Researcher: The target is the PRC barrel domain of ribosome maturation factor RimM from Chromobacterium violaceum: DGEYYWADLIGLSVVNQQGETLGKVDSLLETGANDVLVVKGGDGQQRLIPFVDQYVLEVVPAEGRILVDWGLDY

The starting binder is an antibody Fv: VH: QVQLVQSGAEVKKPGASVKVSCKGSGYTFTRHHLHWVRQAPGQRLEWIGEINPYNGKTYYNQKFKGRVTLTVDISASTAYMELSSLRSEDTAVYYCARLIFPDESGIAFDVWGQGTLVTVSS VL: DVVMTQSPLSLPVTPGEPASISCRSSQSVEHTPGLNLLNWYLQKPGQSPQLLIYGASNRASGVPDRFSGSGSGTDFTLKISRVEAEDVGVYYCMQTLQAPFTFGQGTKVEIK

Modelled complex:
Amino acid sequence: DGEYYWADLIGLSVVNQQGETLGKVDSLLETGANDVLVVKGGDGQQRLIPFVDQYVLEVVPAEGRILVDWGLDY
Amino acid sequence: QVQLVQSGAEVKKPGASVKVSCKGSGYTFTRHHLHWVRQAPGQRLEWIGEINPYNGKTYYNQKFKGRVTLTVDISASTAYMELSSLRSEDTAVYYCARLIFPDESGIAFDVWGQGTLVTVSS
Amino acid sequence: DVVMTQSPLSLPVTPGEPASISCRSSQSVEHTPGLNLLNWYLQKPGQSPQLLIYGASNRASGVPDRFSGSGSGTDFTLKISRVEAEDVGVYYCMQTLQAPFTFGQGTKVEIK
């Protein structure tokens, strides 16, 4: 299932290439067709970011972060 | 404005194949997955599968696996659905649809193509 | 597969009166509290479906406020506070929690 991924990803800070913090990973949604990061921001906004190499550029658990190609207007 | 424009109606015999196109405009084609859905006469909508235009990766409803192939031509901003070994029960209107992840919560199709009637008759 | 069941399947209405459509799923479509992966679509005669509601209760852009969605888990409702002539067509619920994405049977709303 997705338990191993949740343990590794939950709580990581999600930042984009512009240096903007989008929030922290709250959960992983596994549809079978799409794996999606559910990201909760400090602004109270929830963001759904597809967990694919097009958008998730780098996962750095040692630094507590995930680098994404995702805009606030997605 | 965002649009998905599909190819015209097709009439096919059992055992043939059909290829339906879906051209996207008004948005960055590679930034949204495209999904395919069909509706046989008087029946509910039925999900066929999806493709990521950025990398060509697909996921199919198991009901159609082995008979359906989804592809894209990024330079033409066009997706294709090919269905092979056609049967009379494949007679339906076939739609392409754009997937979005709205900020507030959701996974939804916001824009649909106009539909392509495929008729399979002997 | 998640089975989506709508009721009623046929709903004749008088213009200006309310309408209510139920959708039940065979298993919860709520991923985390508040995240219900349930959409409503309207298919007008001769047209492709159009998105009305996403996430159970959020109106899509351009959808009049007479449409509202509610519910969670397995039980969802679409309400039209005052039906207008342009609201006729077939309404579908759809879940996007897991593939294959599945639709209800549809509810045909027509003016009587």

Where do they meet?

Modeller: Numbering sequentially along each chain, the site includes target strand residues L29, V36, L48 and P50, and loop residues T31 to N34, Q54, Y55, D69 and Y74. All structures and binding outcomes here are computed, not measured. Each mutant is compared with the parent sequence, the best design so far.

Researcher: VH Y59 rests against target G32 and A33, while VH S105 grazes target Q46. Does binding rise after VH Y59->Q/S105->Q?

Modeller: No, predicted binding falls sharply, and no reliable complex emerges. Losing the tyrosine's flat cover over that loop may matter, but either substitution could be responsible.

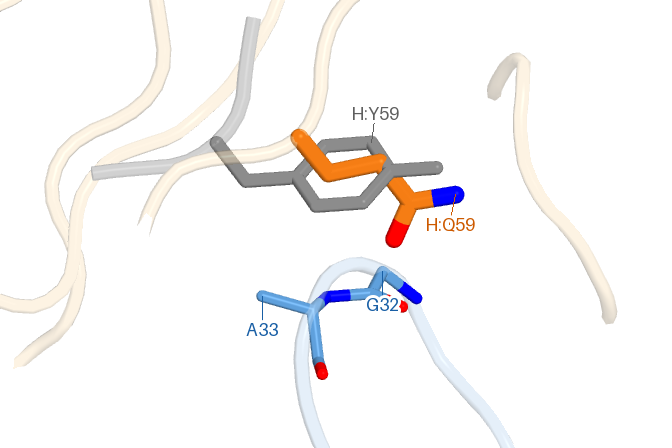
VH Y59->Q near target G32 and A33, with the old side chain gray, the new one orange and target residues blue. Dashes in these pictures mark polar contacts in a single prediction; the description keeps to bonds found in a majority of the models.

Researcher: VH F101 lies against target V36, L48 and P50, and VL L97 skims target L29 to T31. Is VH F101->M/VL L97->Q bad news?

Modeller: Yes, very bad news in the prediction, which gives no dependable pose. That hydrophobic patch may need the ring, though the two effects are entangled.

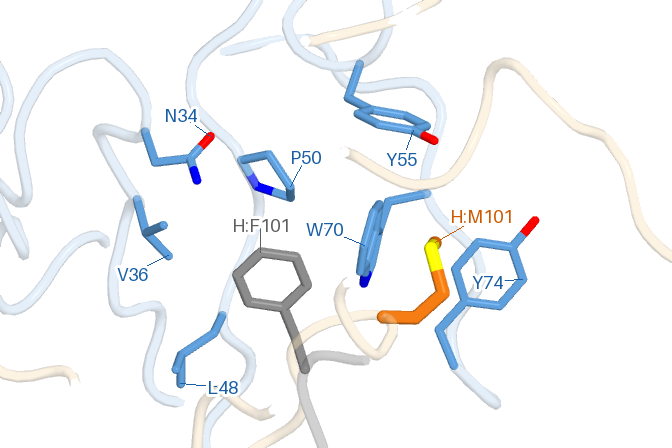
VH F101->M with target V36, L48, P50 and W70.

Researcher: Should I expect VH S105->G, at that marginal contact with target Q46, to leave binding intact or change it?

Modeller: Expect a large change for the better, making this the parent sequence. Glycine only brushes target Q46 and L48, but VH F101 now reaches target W70, VH I107 meets target L48, and VH E50 hydrogen-bonds to target N34. Glycine's small size and backbone freedom probably let CDR-H3 settle closer.

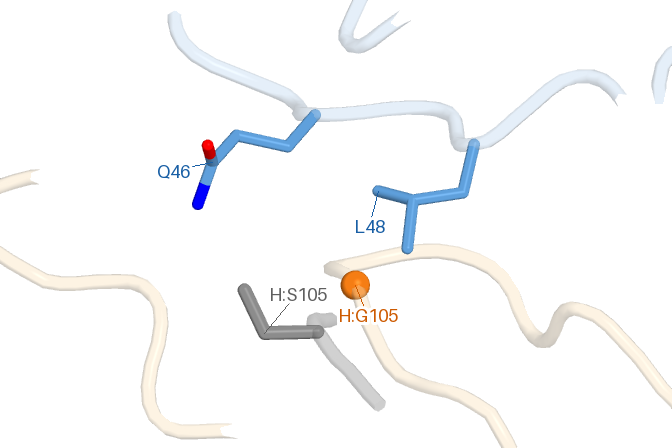
VH S105->G with target Q46 and L48.

Researcher: VH E104 hardly reaches target Q45 and Q46. Does binding rise after VH E104->P?

Modeller: No, predicted binding stays about flat, so the parent sequence stands. Proline is equally peripheral, and a new salt bridge from VH D103 to target R47 brings no evident benefit.

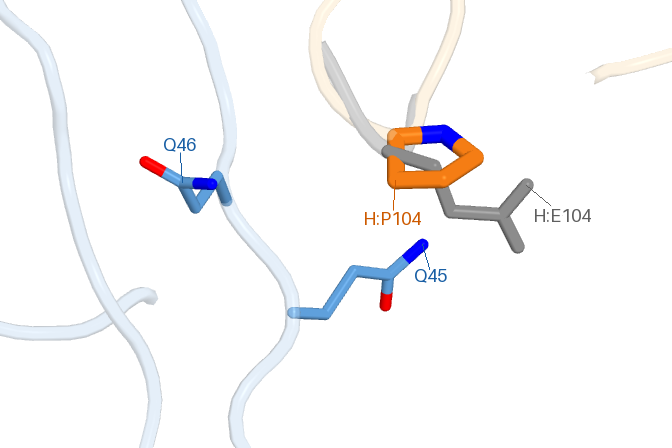
VH E104->P with target Q45 and Q46.

Researcher: VH F101 now covers target V36, L48, P50 and W70. Is VH F101->L bad news?

Modeller: Yes, modelled binding is far worse, with no trustworthy pose. Hydrophobicity alone seems insufficient, as leucine lacks the ring's broad face.

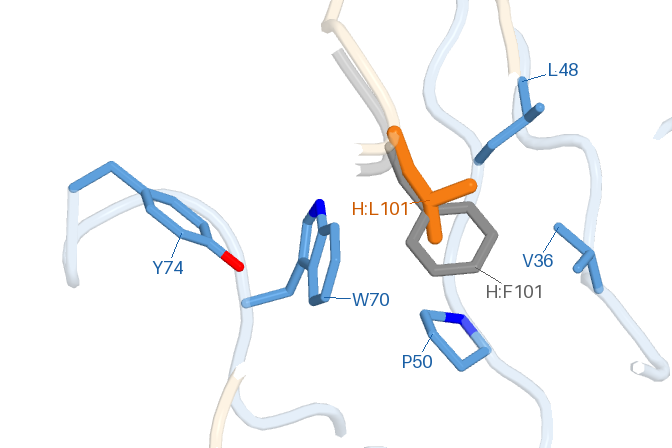
VH F101->L with target V36, L48, P50, W70 and Y74.

Researcher: VH I100 has no steady contact. VL H31 hydrogen-bonds to target S27 and the L28 backbone, and leans on L29. Should I expect VH I100->Q/VL H31->W to change binding?

Modeller: Expect a change much for the worse, with no credible complex. Bulky tryptophan probably cannot reproduce histidine's hydrogen bonds, although the glutamine may also hurt.

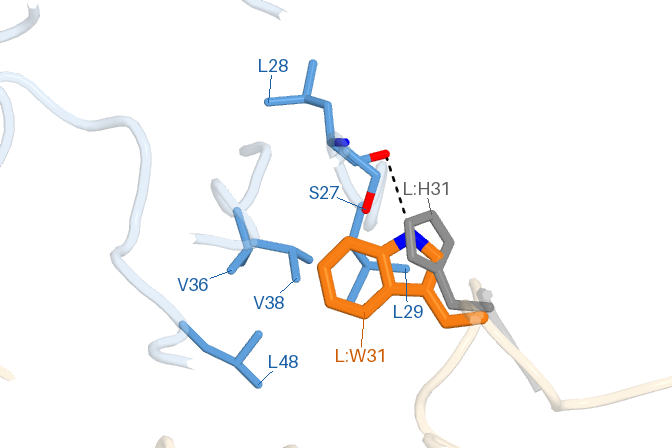
VL H31->W with target S27, L28 and L29.

Researcher: VH Y54 sits against target Q54. Does binding rise after VH Y54->V/VL H31->P, which also replaces that hydrogen-bonding histidine?

Modeller: No, it is predicted to fall steeply. Valine still meets target Q54 and proline target L29, but the histidine's bonds vanish, plausibly a major cost. VH E50 also loses target N34 and VL L37 loses target L29, while VL T32 and P33 gain bonds to target Q46.

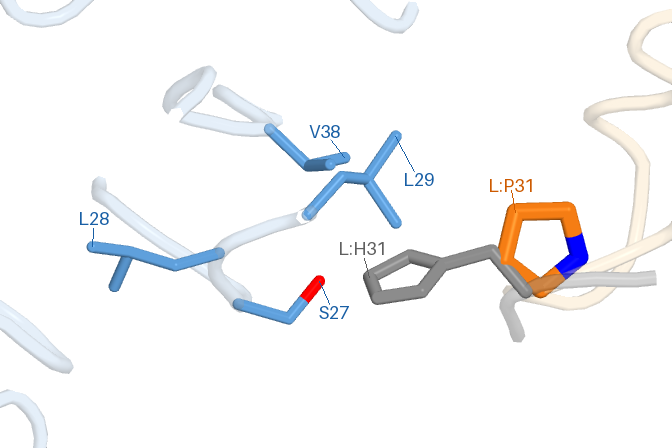
VL H31->P with target S27, L28, L29 and V38.

Researcher: VH R31 forms a salt bridge with target D69, and lies against Y55 with a backbone hydrogen bond. VL Q98 grazes target T31. Is VH R31->H/VL Q98->Y bad news?

Modeller: Yes, the predicted loss is large. Histidine keeps the backbone bond and bonds to target Q54, which VH T30 releases. Tyrosine stays marginal. I suspect the lost salt bridge, since histidine is shorter and mostly neutral, but neither substitution is isolated.

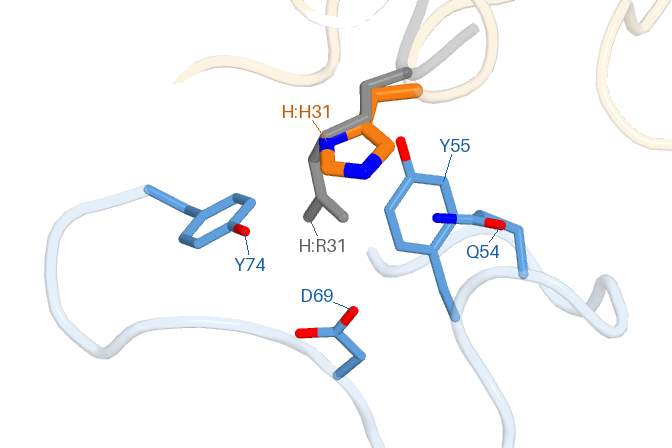
VH R31->H with target Q54, Y55, D69 and Y74.

Researcher: VH E104 is peripheral, and VL F101 contacts target T31. Should VH E104->R/VL F101->W leave binding intact or change it?

Modeller: Change it for the worse, by prediction. Arginine just skims target Q46, and tryptophan meets target A33 instead of T31. The larger ring may fit this loop less well.

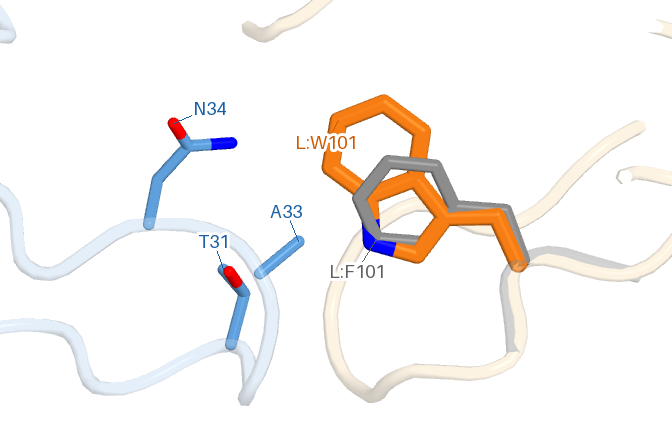
VL F101->W with target T31, A33 and N34.

Researcher: VL T96 scarcely contacts target T31. Does binding rise after VL T96->V?

Modeller: No, computed binding stays roughly level. Valine is similar in size and just as distant, so the hydroxyl appears dispensable. The parent sequence stays.

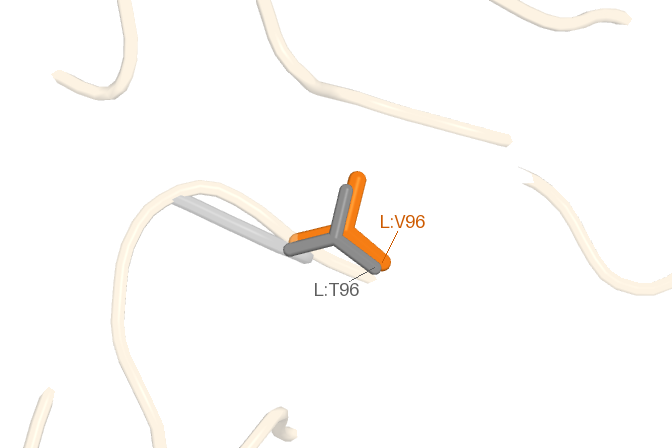
VL T96->V, with no target residue close enough to draw.

Researcher: VH I107 nestles against target L48. Is VH I107->M bad news?

Modeller: Yes, predicted binding weakens. Methionine only brushes target L29, T31, V36 and L48, although VL T32 gains a bond to target Q46. Branched, stiffer isoleucine probably fits more snugly.

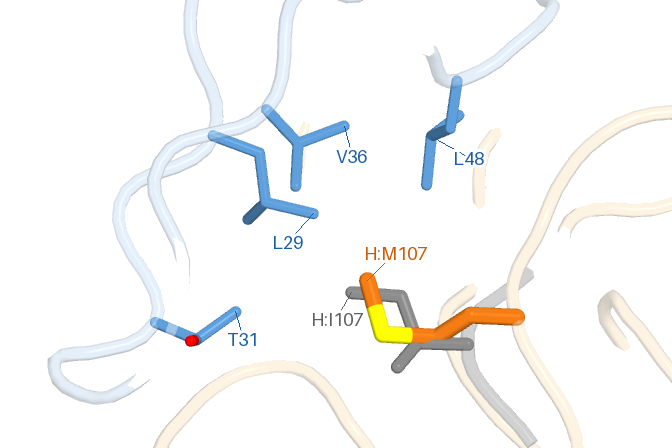
VH I107->M with target L29, T31, V36 and L48.

Researcher: VH E50 hydrogen-bonds to target N34. Should I expect VH E50->R to preserve binding or change it?

Modeller: Expect it to get far worse. Arginine bonds to the target A33 backbone instead, and VL F101 loses target T31. The longer, oppositely charged side chain likely disturbs the fit around this loop.

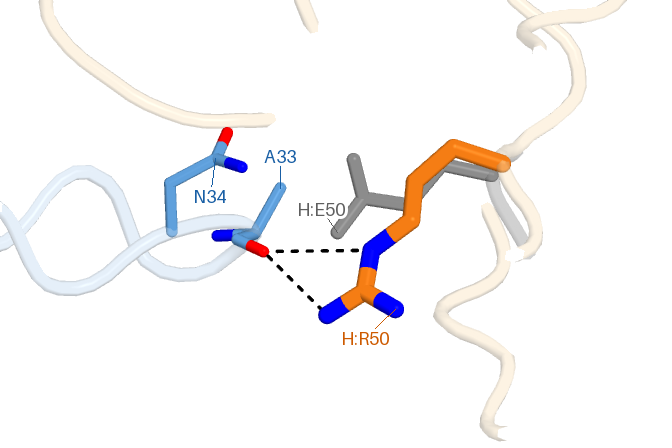
VH E50->R with target A33 and N34.

Researcher: VH G105 skims target Q46 and L48, and VL H31 holds target S27 to L29. Does binding rise after VH G105->S/VL H31->F?

Modeller: No, predicted binding drops heavily, without a reliable pose. Both may contribute, since serine undoes the earlier gain and phenylalanine lacks histidine's hydrogen-bonding nitrogens.

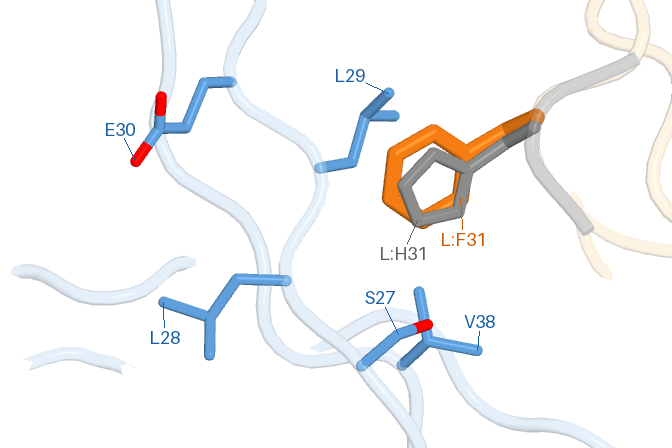
VL H31->F with target S27, L28 and L29.

Researcher: VH H33 also hydrogen-bonds to target N34. Is VH H33->F bad news?

Modeller: No, it is good news for predicted binding, and this becomes the parent sequence. Phenylalanine presses against target N34 and P50. VL G34 gains a backbone bond to target Q46, while VH F101 loses target V36. Nonpolar contact with the proline apparently outweighs the old hydrogen bond.

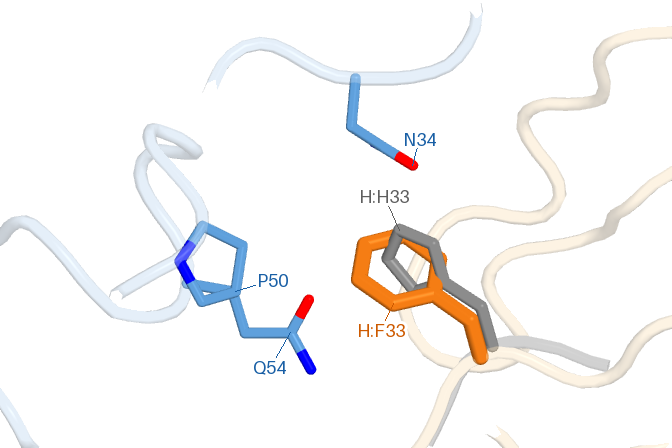
VH H33->F with target N34, P50 and Q54.

Researcher: VH E104 now contacts target Q45 and bonds backbone to backbone with Q46. Should VH E104->K leave binding intact or change it?

Modeller: Leave it about intact, as modelled, and it is not kept. Lysine only grazes both glutamines, suggesting that neither those contacts nor the charge matters much.

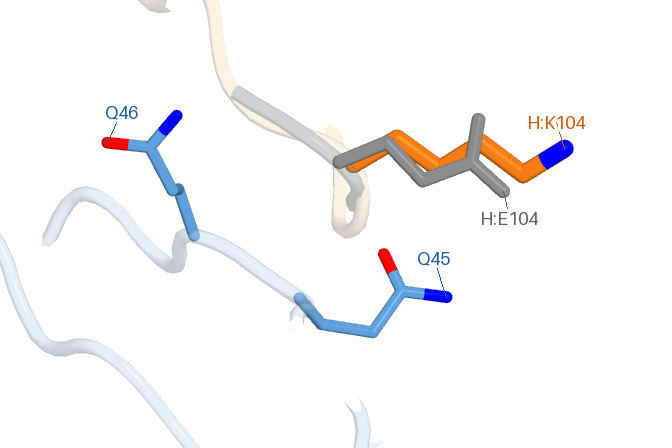
VH E104->K with target Q45 and Q46.

Researcher: Next to that glutamate, VH D103 lies against target D73. Does binding rise after VH D103->S/E104->P?

Modeller: Yes, predicted binding rises, and both join the parent sequence. Both sit loosely by target Q45 and Q46, with serine also near R47. VH I100 gains target Y74, while VL G34 loses its bond. Removing an acid beside target D73 may relieve repulsion. Proline alone is neutral in an earlier parent sequence, but could contribute here.

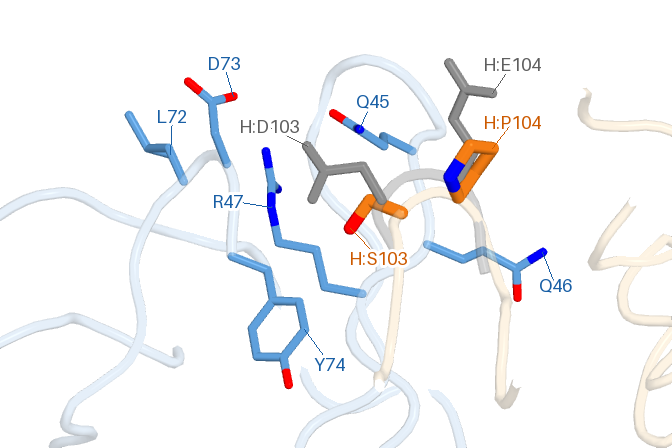
VH D103->S/E104->P with target Q45, Q46, R47, D73 and Y74.

Researcher: VH F101 now spans target L48, P50, W70 and Y74. Is VH F101->I bad news?

Modeller: Yes, modelled binding declines. Isoleucine keeps the same partners, so those contacts do not explain it. VH F33 shifts from target P50 to N34 and VL F101 loses target T31, while CDR-L1 gains bonds to target Q46. The ring may help seat the wider interface.

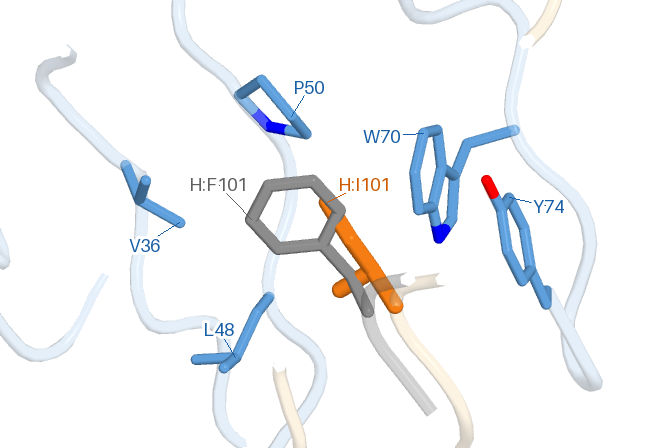
VH F101->I with target L48, P50, W70 and Y74.

Researcher: VH I100 rests on target Y74, and VL T96 grazes target T31. Should I expect VH I100->V/VL T96->V to change binding?

Modeller: Expect it to stay about intact, so neither is kept. The valines only skim those respective partners, and VL F101 adds target A33. The isoleucine's contact may be minor, or its loss offset.

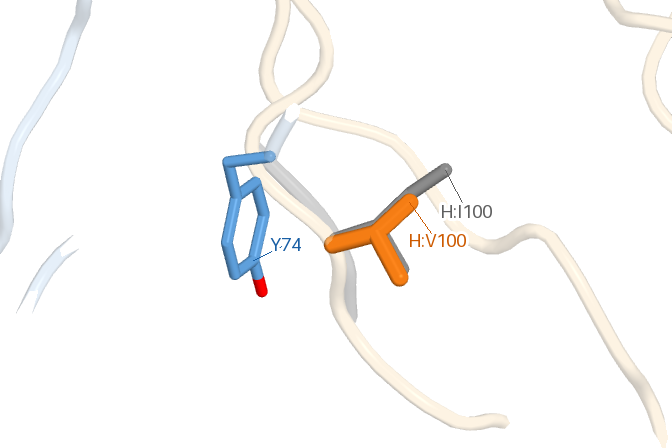
VH I100->V with target Y74.

Researcher: Which design is best overall?

Modeller: The one carrying VH H33->F/D103->S/E104->P/S105->G, predicted to bind far better than the start, with a confidently modelled interface: VH: QVQLVQSGAEVKKPGASVKVSCKGSGYTFTRHFLHWVRQAPGQRLEWIGEINPYNGKTYYNQKFKGRVTLTVDISASTAYMELSSLRSEDTAVYYCARLIFPSPGGIAFDVWGQGTLVTVSS VL: DVVMTQSPLSLPVTPGEPASISCRSSQSVEHTPGLNLLNWYLQKPGQSPQLLIYGASNRASGVPDRFSGSGSGTDFTLKISRVEAEDVGVYYCMQTLQAPFTFGQGTKVEIK

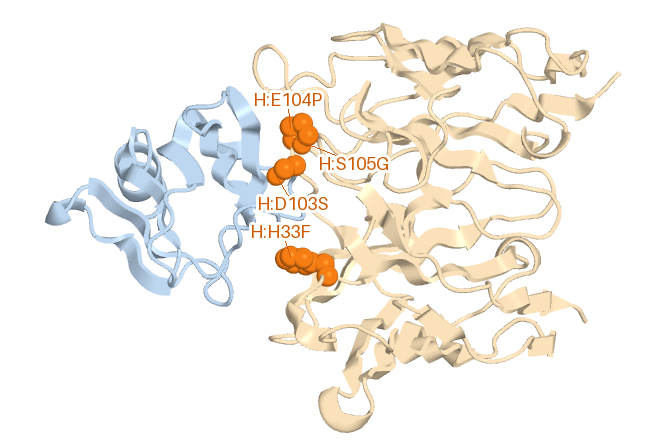
The final complex, with the target pale blue, the binder pale orange and side chains differing from the start as orange spheres.

Researcher: What does this target want from a binder?

Modeller: The predictions favor a hydrophobic center, with phenylalanine at VH 101 over target L48, P50, W70 and Y74, phenylalanine at VH 33 against target P50, and isoleucine at VH 107 against target L48. They favor glycine at VH 105, whose backbone finally bonds to that of target Q46, and serine with proline at VH 103 and 104.

Around that center they favor matched polar partners: VH E50 for target N34 and, judging only from paired substitutions, VH R31 for target D69 and VL H31 for target S27 and L28. Similarly paired evidence supports keeping the rings of VH Y59 and VL F101 along target T31 to A33.

VH 104 and VL 96 appear tolerant. The predictions argue against aliphatic replacements at VH 101, methionine at VH 107, serine at VH 105, arginine at VH 50 and, less directly, giving up the hydrogen bonds of VL H31.